# Designing a minibinder against a Paenibacillus decarboxylase

The binder covers a helical surface of 2-oxo-4-hydroxy-4-carboxy-5-ureidoimidazoline decarboxylase from an unclassified Paenibacillus, where acidic side chains lie among leucines and a tryptophan. All structures here are computed, as is every verdict on whether a mutation helps, hurts or preserves binding; nothing is measured.

Target sequence: MDQINACTREQFIAWLGTIFEHSPWVAASASAARPFASVEALHDAMMNVVRESRVETIIDLFRAHPDLGTRLSVAEYSAIEQQGAGLDQLTTDEYELFLGLNQTYVKSFGFPFIFAVRGKKKEDILAAMEARLWHSAAEEIEQALREIEKISGFRLRDLIME

Starting binder: QSSSRFDALLARAARRWARKLRRLRRQGKFRIYLRMLRAMRPLFGKFYDLYLDEDGDVVFRRRRRQ

Predicted structure:
């Protein structure tokens, strides 16, 4: 934490700018709120930057995430978070099911299906997609923000190593 | 092929979807009803036949396995 609080704005962005997918503006804005008392305080500040943004900016953040098809083929998160039944070990029927559900989800909401896969199995993803298809647009924006909070939290803790 | 846990999740989902679709139709919420009808095929179409009964309610019937 001392280095994060003491570094230049440029260094802060270089180090933390990738915590949010293709969205270094989150780190850039959070840098102004230094010093942070903890990793949790830093993460909360970054999430506040996102949540206080205009909805169009929030949707753009969602759209910066790879779609489910890309994540299922070869993704760094899938490789790190594969425990037990792996997300890269789908049968052809299961893969086609997830591709079709992903296409339906994107058509319904206009952004990729965002799901924090660490510690999860393919059945958890199916259950989440099935349930979330019933959400309103407003409900699903909030759900995607909660998933991004989990993903960014994992990335931040991995980066800072406490 | 899918796992037995995967199949069990789909069966429970099919029962929930049938109930929710019936409720939406009876409430006249046709925009949402039609949206969810279109979502059924990628979720259930591999394992279930989908048709309307005499009352116009969606019925899910598990396909027999070969």
């Amino acid at each position: 934490m001392d280095q994060i609080n003491a570094c230049t704005r440029e260094q802060f962005i270089a180090w933390l700018g990738t915590i949010f997918e293709h969205s270094p503006w989150v780190a850039a804005s959070a840098s102004a709120a230094r010093p942070f008392a903890s990793v949790e305080a830093l993460h909360d500040a970054m999430m506040n930057v996102v949540r206080e943004s205009r909805v169009e900016t929030i949707i753009d953040l969602f759209r910066a995430h790879p779609d489910l098809g890309t994540r299922l083929s070869v993704a760094e998160y899938s490789a790190i978070e594969q425990q037990g039944a792996g997300l890269d070990q789908l049968t052809t029927d299961e893969y086609e099911l997830f591709l079709g559900l992903n296409q339906t989800y994107v058509k319904s909401f206009g952004f990729p299906f965002i799901f924090a896969v660490r510690g999860k199995k393919k059945e958890d993803i199916l259950a989440a997609m099935e349930a979330r298809l019933w959400h309103s647009a407003a409900e699903e924006i909030e759900q995607a923000l909660r998933e991004i909070e989990k993903i960014s939290g994992f990335r931040l803790r991995d980066l800072i190593m406490e | 092929q899918s796992s037995s846990r995967f199949d069990a999740l789909l069966a429970r989902a099919a029962r929930r979807w049938a109930r929710k679709l019936r409720r939406l139709r009876r409430q006249g919420k046709f925009r949402i009803y039609l949206r969810m009808l279109r979502a059924m095929r990628p979720l259930f179409g591999k394992f279930y036949d989908l048709y309307l009964d005499e009352d116009g309610d969606v019925v899910f019937r598990r396909r027999r396995r070969q």

The 66-residue binder meets the target mainly through two helices. Every mutation is in the binder, and every residue numbered above 90 belongs to the target. Each round is built on, and compared with, the best design so far, called the parent.

## The patch around target Glu130

Q: Round 1 changes alanine 13 to leucine in helix 1 and tyrosine 48 to phenylalanine in a strand. What happens?

A: Predicted binding is essentially unchanged, and the parent stays. Ala13 touches target Glu130, and the longer leucine also reaches Leu97. Position 48 has no steady target contact either way. The binder shifts, with Trp17 gaining target Leu101 while Phe6 loses Phe98 and Lys122, so gains and losses may cancel.

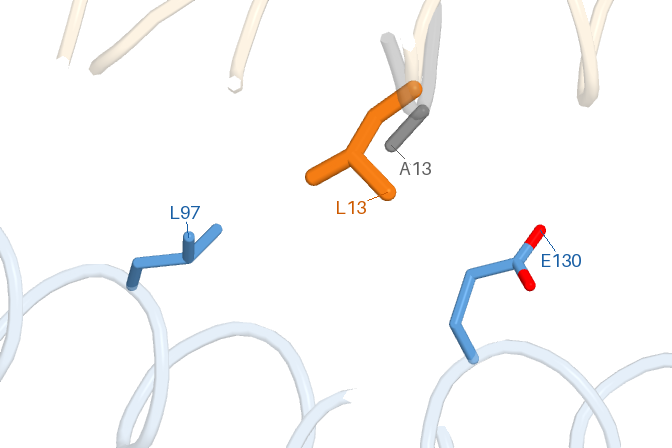
Alanine 13 to leucine near target Leu97 and Glu130, with the old binder laid onto the new pose (old side chain gray, new orange, target residues blue). These views use one predicted model apiece and draw its polar contacts as dashes; the text follows the consensus of the predictions, so the two can differ.

Q: Round 2 pairs alanine 13 to leucine with tryptophan 17 to phenylalanine. How does it compare?

A: It scores far below the parent and has no reliable modelled placement. Trp17 hydrogen-bonds to target Glu130 and lies against Trp134. Phenylalanine is smaller and lacks the ring NH. Since Leu13 is tolerated in round 1, losing the tryptophan is the likelier cause.

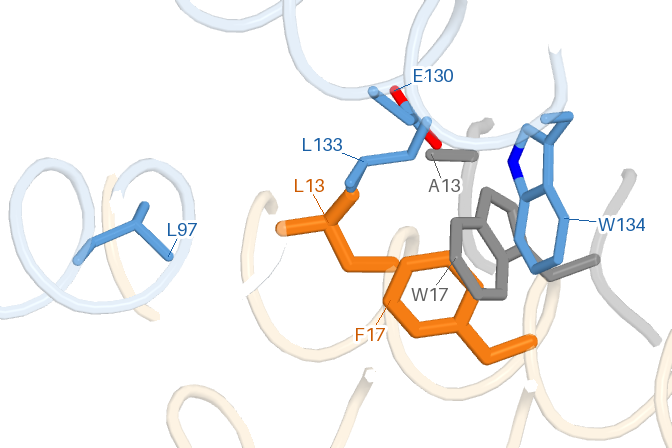
Tryptophan 17 to phenylalanine and alanine 13 to leucine, with target Leu97, Glu130, Leu133 and Trp134.

## The polar rim and the leucines within it

Q: What follows in round 3 from arginine 16 to glutamate, arginine 35 to isoleucine and lysine 46 to glutamine?

A: The trio is predicted to destabilize the complex severely, leaving its geometry uncertain. In the parent, Arg16 forms a salt bridge with target Glu130, Lys46 does so with Asp93 and Glu96, and Arg35 hydrogen-bonds to the backbone of Leu133. Removing positive charges and adding a negative one probably suits this acidic surface poorly.

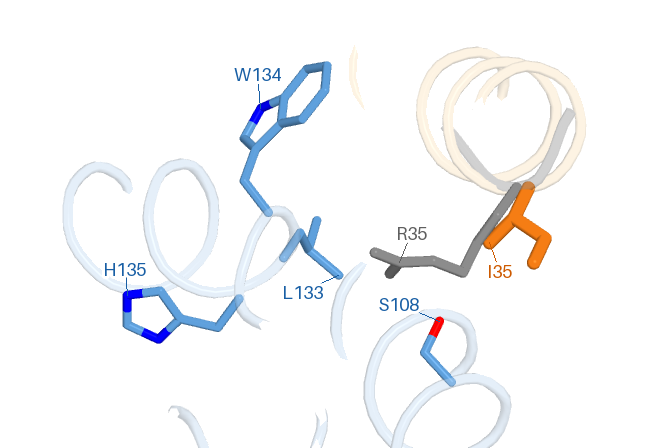
Arginine 35 to isoleucine near target Leu133, Trp134 and His135, with the variant laid onto the parent's pose.

Q: Round 4 takes serine 2 to histidine and leucine 43 to tyrosine. Which way does binding move?

A: The variant is predicted to bind much more weakly, with no clear docking position. Ser2 rests on target Glu94, while Leu43 in helix 2 sits against Leu101 and Glu130. A rigid tyrosine ring may crowd that spot, although the histidine could also contribute.

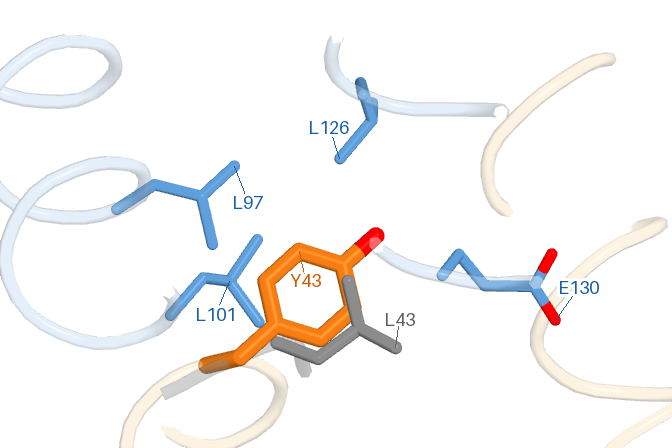
Leucine 43 to tyrosine among target Leu97, Leu101, Leu126 and Glu130, with the variant laid onto the parent's pose.

## The seat of binder Phe6

Q: Round 5 makes phenylalanine 6 to leucine, lysine 20 to arginine and leucine 21 to isoleucine, all in helix 1. What is the result?

A: These mutations are predicted to diminish binding. Phe6 nestles among target Glu94, Leu97, Phe98, Lys122, Glu123 and Leu126; the smaller leucine loses Leu97 and Phe98. Arg20 still leans on target Trp134, but Ile21 only grazes it. Thinner hydrophobic packing at either end of the helix could explain the drop.

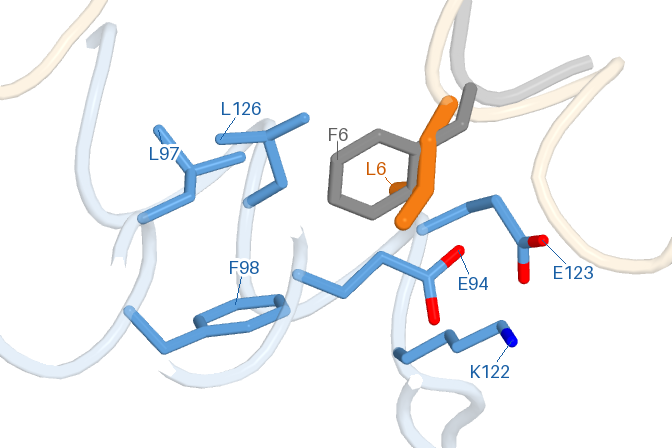
Phenylalanine 6 to leucine, with target Glu94, Leu97, Phe98 and Leu126.

Q: How does round 6 fare, with glutamine 1 to isoleucine, phenylalanine 6 to valine and alanine 13 to glutamate?

A: It falls far below the parent, and its placement is unresolved. Gln1 hydrogen-bonds to target Thr91 and Asp93 through its backbone, which isoleucine could also do. More plausibly, valine underfills the space Phe6 occupies, or Glu13 repels the neighboring target Glu130.

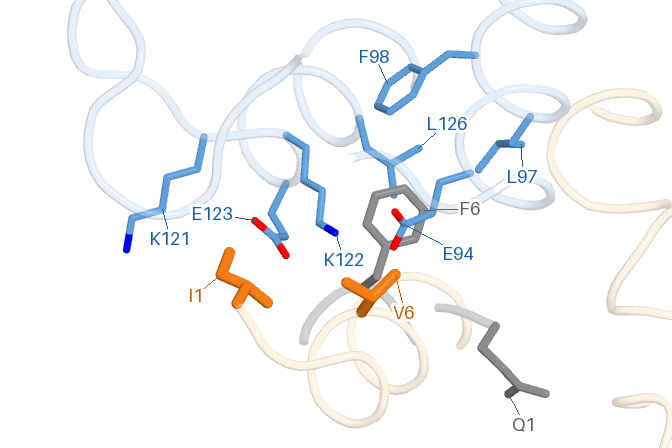
Phenylalanine 6 to valine and glutamine 1 to isoleucine near target Glu94, Leu97 and Glu123, with the variant laid onto the parent's pose.

Q: Round 7 combines phenylalanine 6 to leucine with leucine 10 to phenylalanine. What does the swap do?

A: It is predicted to destabilize the complex greatly, and no dependable arrangement emerges. Phe6 and Leu10 both touch target Leu126. Moving the ring one helical turn preserves composition, but apparently not shape. Position 6 has changed only alongside other residues, so its share remains an inference.

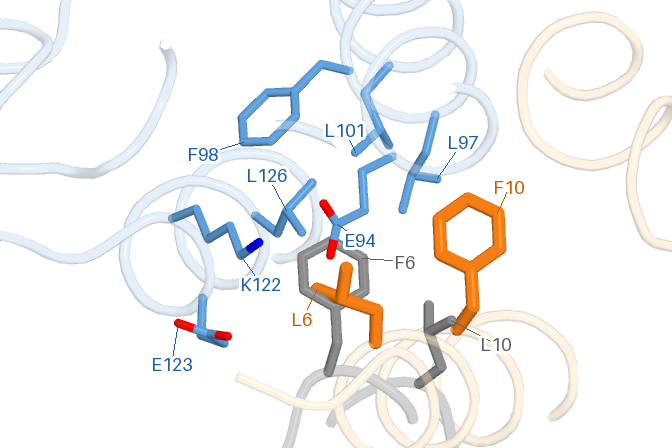
Phenylalanine 6 to leucine and leucine 10 to phenylalanine, with target Leu97, Phe98, Leu101 and Leu126.

## Helix 2 and the edges of the site

Q: In round 8, helix 2 receives arginine 35 to aspartate, methionine 36 to lysine and leucine 43 to valine. What is predicted?

A: The variant is predicted to bind more weakly, though where it sits is unclear. Aspartate cannot donate Arg35's hydrogen bond to the backbone of target Leu133, and it adds negative charge. Met36, against target Leu133 and Trp134, and Leu43, against Leu101, change too, so this round cannot assign blame.

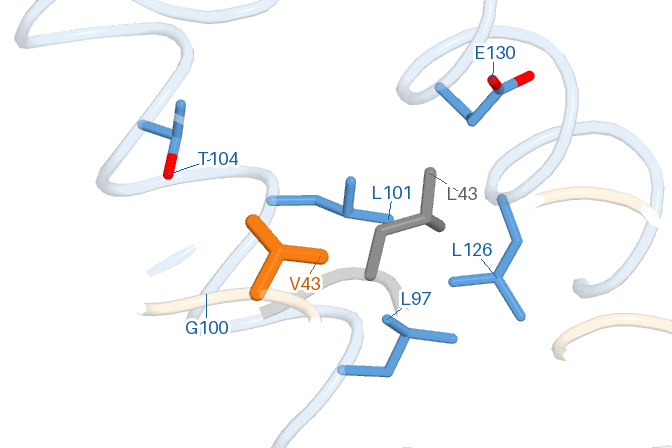
Leucine 43 to valine, with target Leu97, Gly100, Leu101 and Thr104.

Q: Round 9 brings leucine 9 to serine, lysine 20 to tyrosine and lysine 46 to arginine. How does the complex respond?

A: The set is predicted to diminish binding sharply, with no trustworthy pose. Serine removes the hydrophobic bulk Leu9 lays on target Glu123 and Leu126, and tyrosine removes a positive charge beside Trp134. Arg46 keeps the charge that pairs with target Asp93 and Glu96, making it the less obvious suspect.

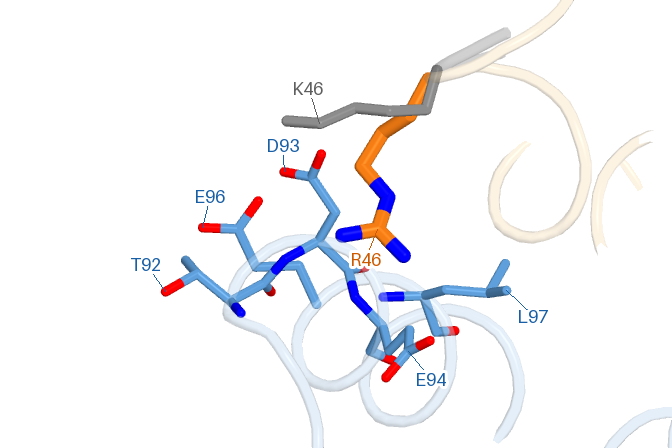
Lysine 46 to arginine near target Asp93, Glu94 and Glu96, with the variant laid onto the parent's pose.

Q: What about round 10, with leucine 43 to tyrosine and lysine 46 to glutamine?

A: It scores far below the parent and cannot be placed with confidence. Neutral glutamine cannot form Lys46's salt bridges, and tyrosine may again be too bulky beside target Leu101. Each has now appeared in two large predicted losses, though never alone.

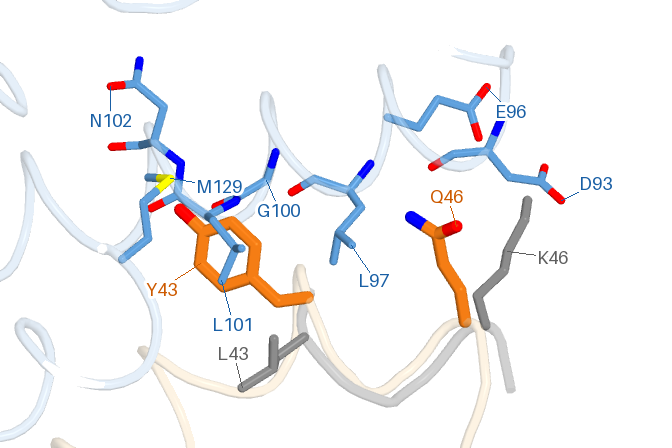
Leucine 43 to tyrosine and lysine 46 to glutamine near target Asp93, Glu96 and Leu101, with the variant laid onto the parent's pose.

Q: Round 11 introduces leucine 24 to methionine, proline 42 to valine and phenylalanine 47 to tryptophan. What is the effect?

A: Together they are predicted to boost binding, and this design becomes the parent. Phe47 has no steady target contact, whereas the larger tryptophan reaches Glu96 and Leu97. Met24 only brushes target Trp134, and Val42 trades proline's packing on Gly100 for a faint touch on Thr104. The added surface of Trp47 is the likeliest benefit, although valine may also suit the helix better than proline.

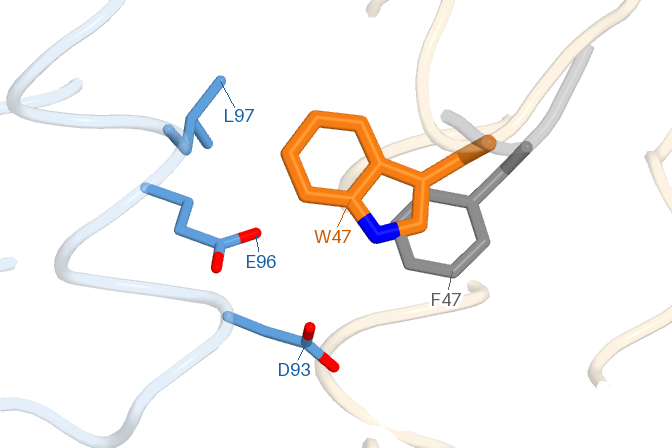
Phenylalanine 47 to tryptophan beside target Asp93, Glu96 and Leu97, with the old binder laid onto the new pose.

Q: Round 12 tests lysine 20 to arginine with methionine 36 to aspartate. Where does it land?

A: It scores far below the new parent, with no settled binding mode. Arginine preserves the charge at position 20. Aspartate is short and negative, probably unable to cover target Leu133 and Trp134 as Met36 does, which makes it the stronger suspect.

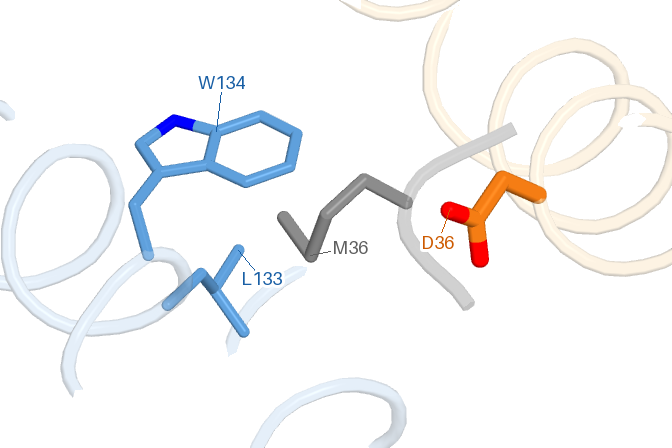
Methionine 36 to aspartate, with target Leu133 and Trp134.

Q: Round 13 alters helix 2 with methionine 36 to histidine, alanine 39 to glutamate and tryptophan 47 to tyrosine. What comes of it?

A: The design is predicted to bind far more weakly, and its position is uncertain. Histidine lacks methionine's flexible reach toward target Trp134, Glu39 puts a charge where alanine skims Thr104, and tyrosine offers Glu96 and Leu97 a smaller ring. Any of these could contribute.

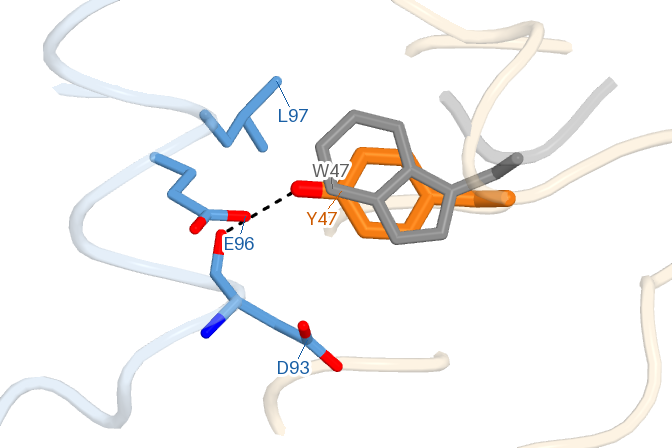
Tryptophan 47 to tyrosine, with target Asp93, Glu96 and Leu97.

Q: How does round 14 turn out, with methionine 36 to lysine and phenylalanine 44 to tyrosine?

A: The pair is predicted to stabilize the complex and is carried forward. Lysine keeps methionine's packing on target Trp134 and hydrogen-bonds to the backbone of Leu133, a job suited to a long chain with an amine tip. Tyr44 reaches target Leu97, where phenylalanine has no steady contact. Either may help. Lys36 also appears in round 8, so that loss probably reflects its companions or the different parent.

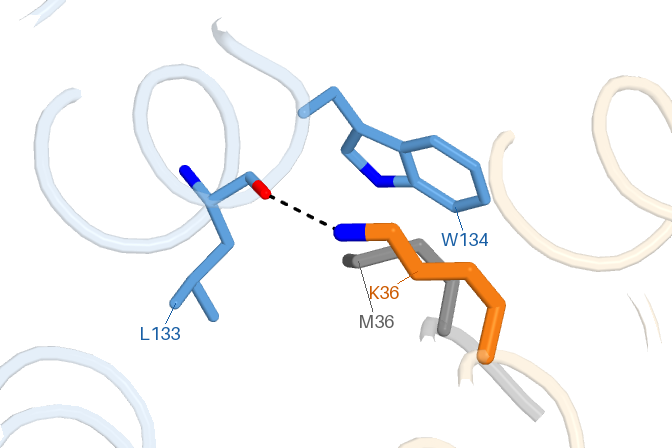
Methionine 36 to lysine, with target Leu133 and Trp134.

## Packing along both helices

Q: Round 15 makes leucine 9 to isoleucine and alanine 13 to leucine. How does it compare?

A: It is predicted to bind more tightly and becomes the parent. Position 9 moves from target Leu126 to Glu123, while Leu13 covers Leu126 as well as Glu130. Lys20 gains a salt bridge to Glu130 and Trp47 a hydrogen bond to Asp93, although the Trp17–Glu130 hydrogen bond and Lys46–Asp93 salt bridge go. Leu13 brings no net gain in round 1, so any benefit seems to depend on its surroundings.

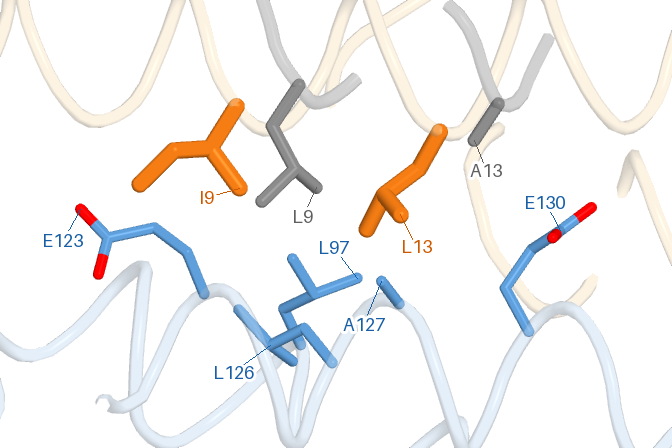
Alanine 13 to leucine and leucine 9 to isoleucine, with target Leu97, Glu123, Leu126 and Glu130.

Q: What do arginine 5 to tryptophan and isoleucine 32 to leucine do in round 16?

A: They are predicted to diminish binding greatly. Trp5 hydrogen-bonds to target Glu94 and spreads over Lys122, Glu123 and Leu126, but Arg5's salt bridge to Glu123 is gone. So are the Ile9–Glu123, Leu13–Leu126 and Lys20–Glu130 contacts, suggesting that the bulky ring unsettles helix 1. Position 32 loses only a marginal touch on target Trp134.

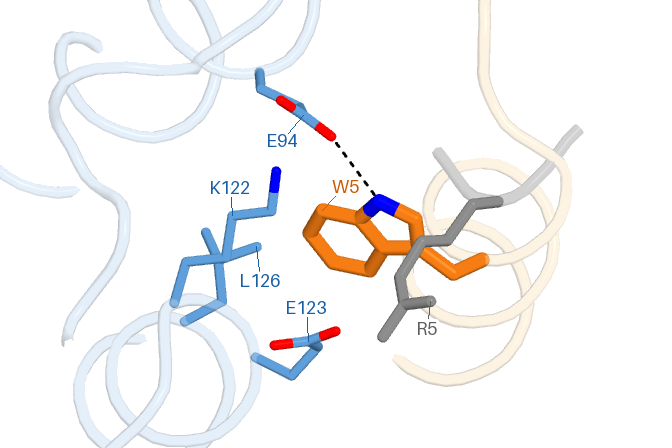
Arginine 5 to tryptophan, with target Glu94, Lys122, Glu123 and Leu126.

Q: Round 17 tries alanine 8 to arginine, methionine 40 to alanine and leucine 43 to valine. What is the outcome?

A: It scores level with the parent, which is kept. Positions 8 and 40 have no steady target contact before or after. Val43 retains target Leu101 but loses Thr104; elsewhere, Tyr44 loses Leu97 and Lys46 regains its salt bridge to Asp93. Valine is tolerated here, pointing to Asp35 as the likelier problem in round 8.

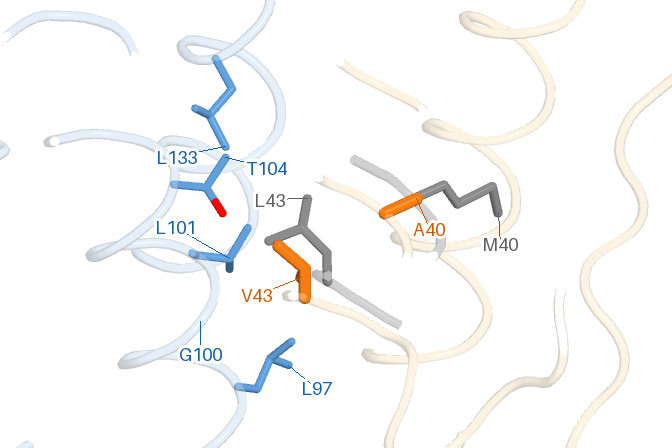
Leucine 43 to valine and methionine 40 to alanine, with target Leu97, Leu101, Thr104 and Leu133.

## The whole interface

The best design comes from round 15 and also carries the mutations of rounds 11 and 14. It scores far above the starting binder, and its interface is modelled with confidence.

Final binder: QSSSRFDAILARLARRWARKLRRMRRQGKFRIYLRKLRAMRVLYGKWYDLYLDEDGDVVFRRRRRQ

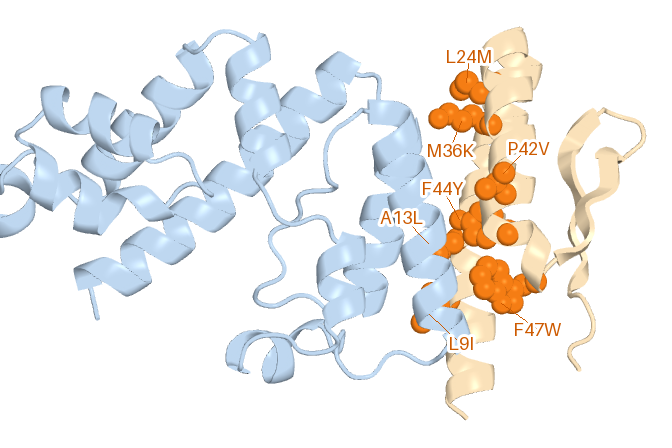
The final complex, with the target pale blue, the binder pale orange and side chains that differ from the start as orange spheres.

What does this target want from a binder? Because mutations come in groups, each preference is an inference. The predictions favor hydrophobic cover over target Leu97, Leu101 and Leu126: phenylalanine at binder position 6, aliphatic residues at 9, 10 and 13, and leucine or valine at 43. Tyr44 and Trp47 extend that cover around Leu97. Against target Trp134, they favor Trp17, Leu21 and a long side chain at 36, where lysine can also reach the backbone of Leu133.

Around this core, they favor positive charge: Arg5 for target Glu123, Arg16 and Lys20 for Glu130, and Lys46 for Glu96. They disfavor designs that put acidic residues at binder positions 13, 16, 35, 36 or 39, shrink Phe6 or Trp17, place serine at 9, neutralize Lys46, or introduce large rings at 5, 10 or 43.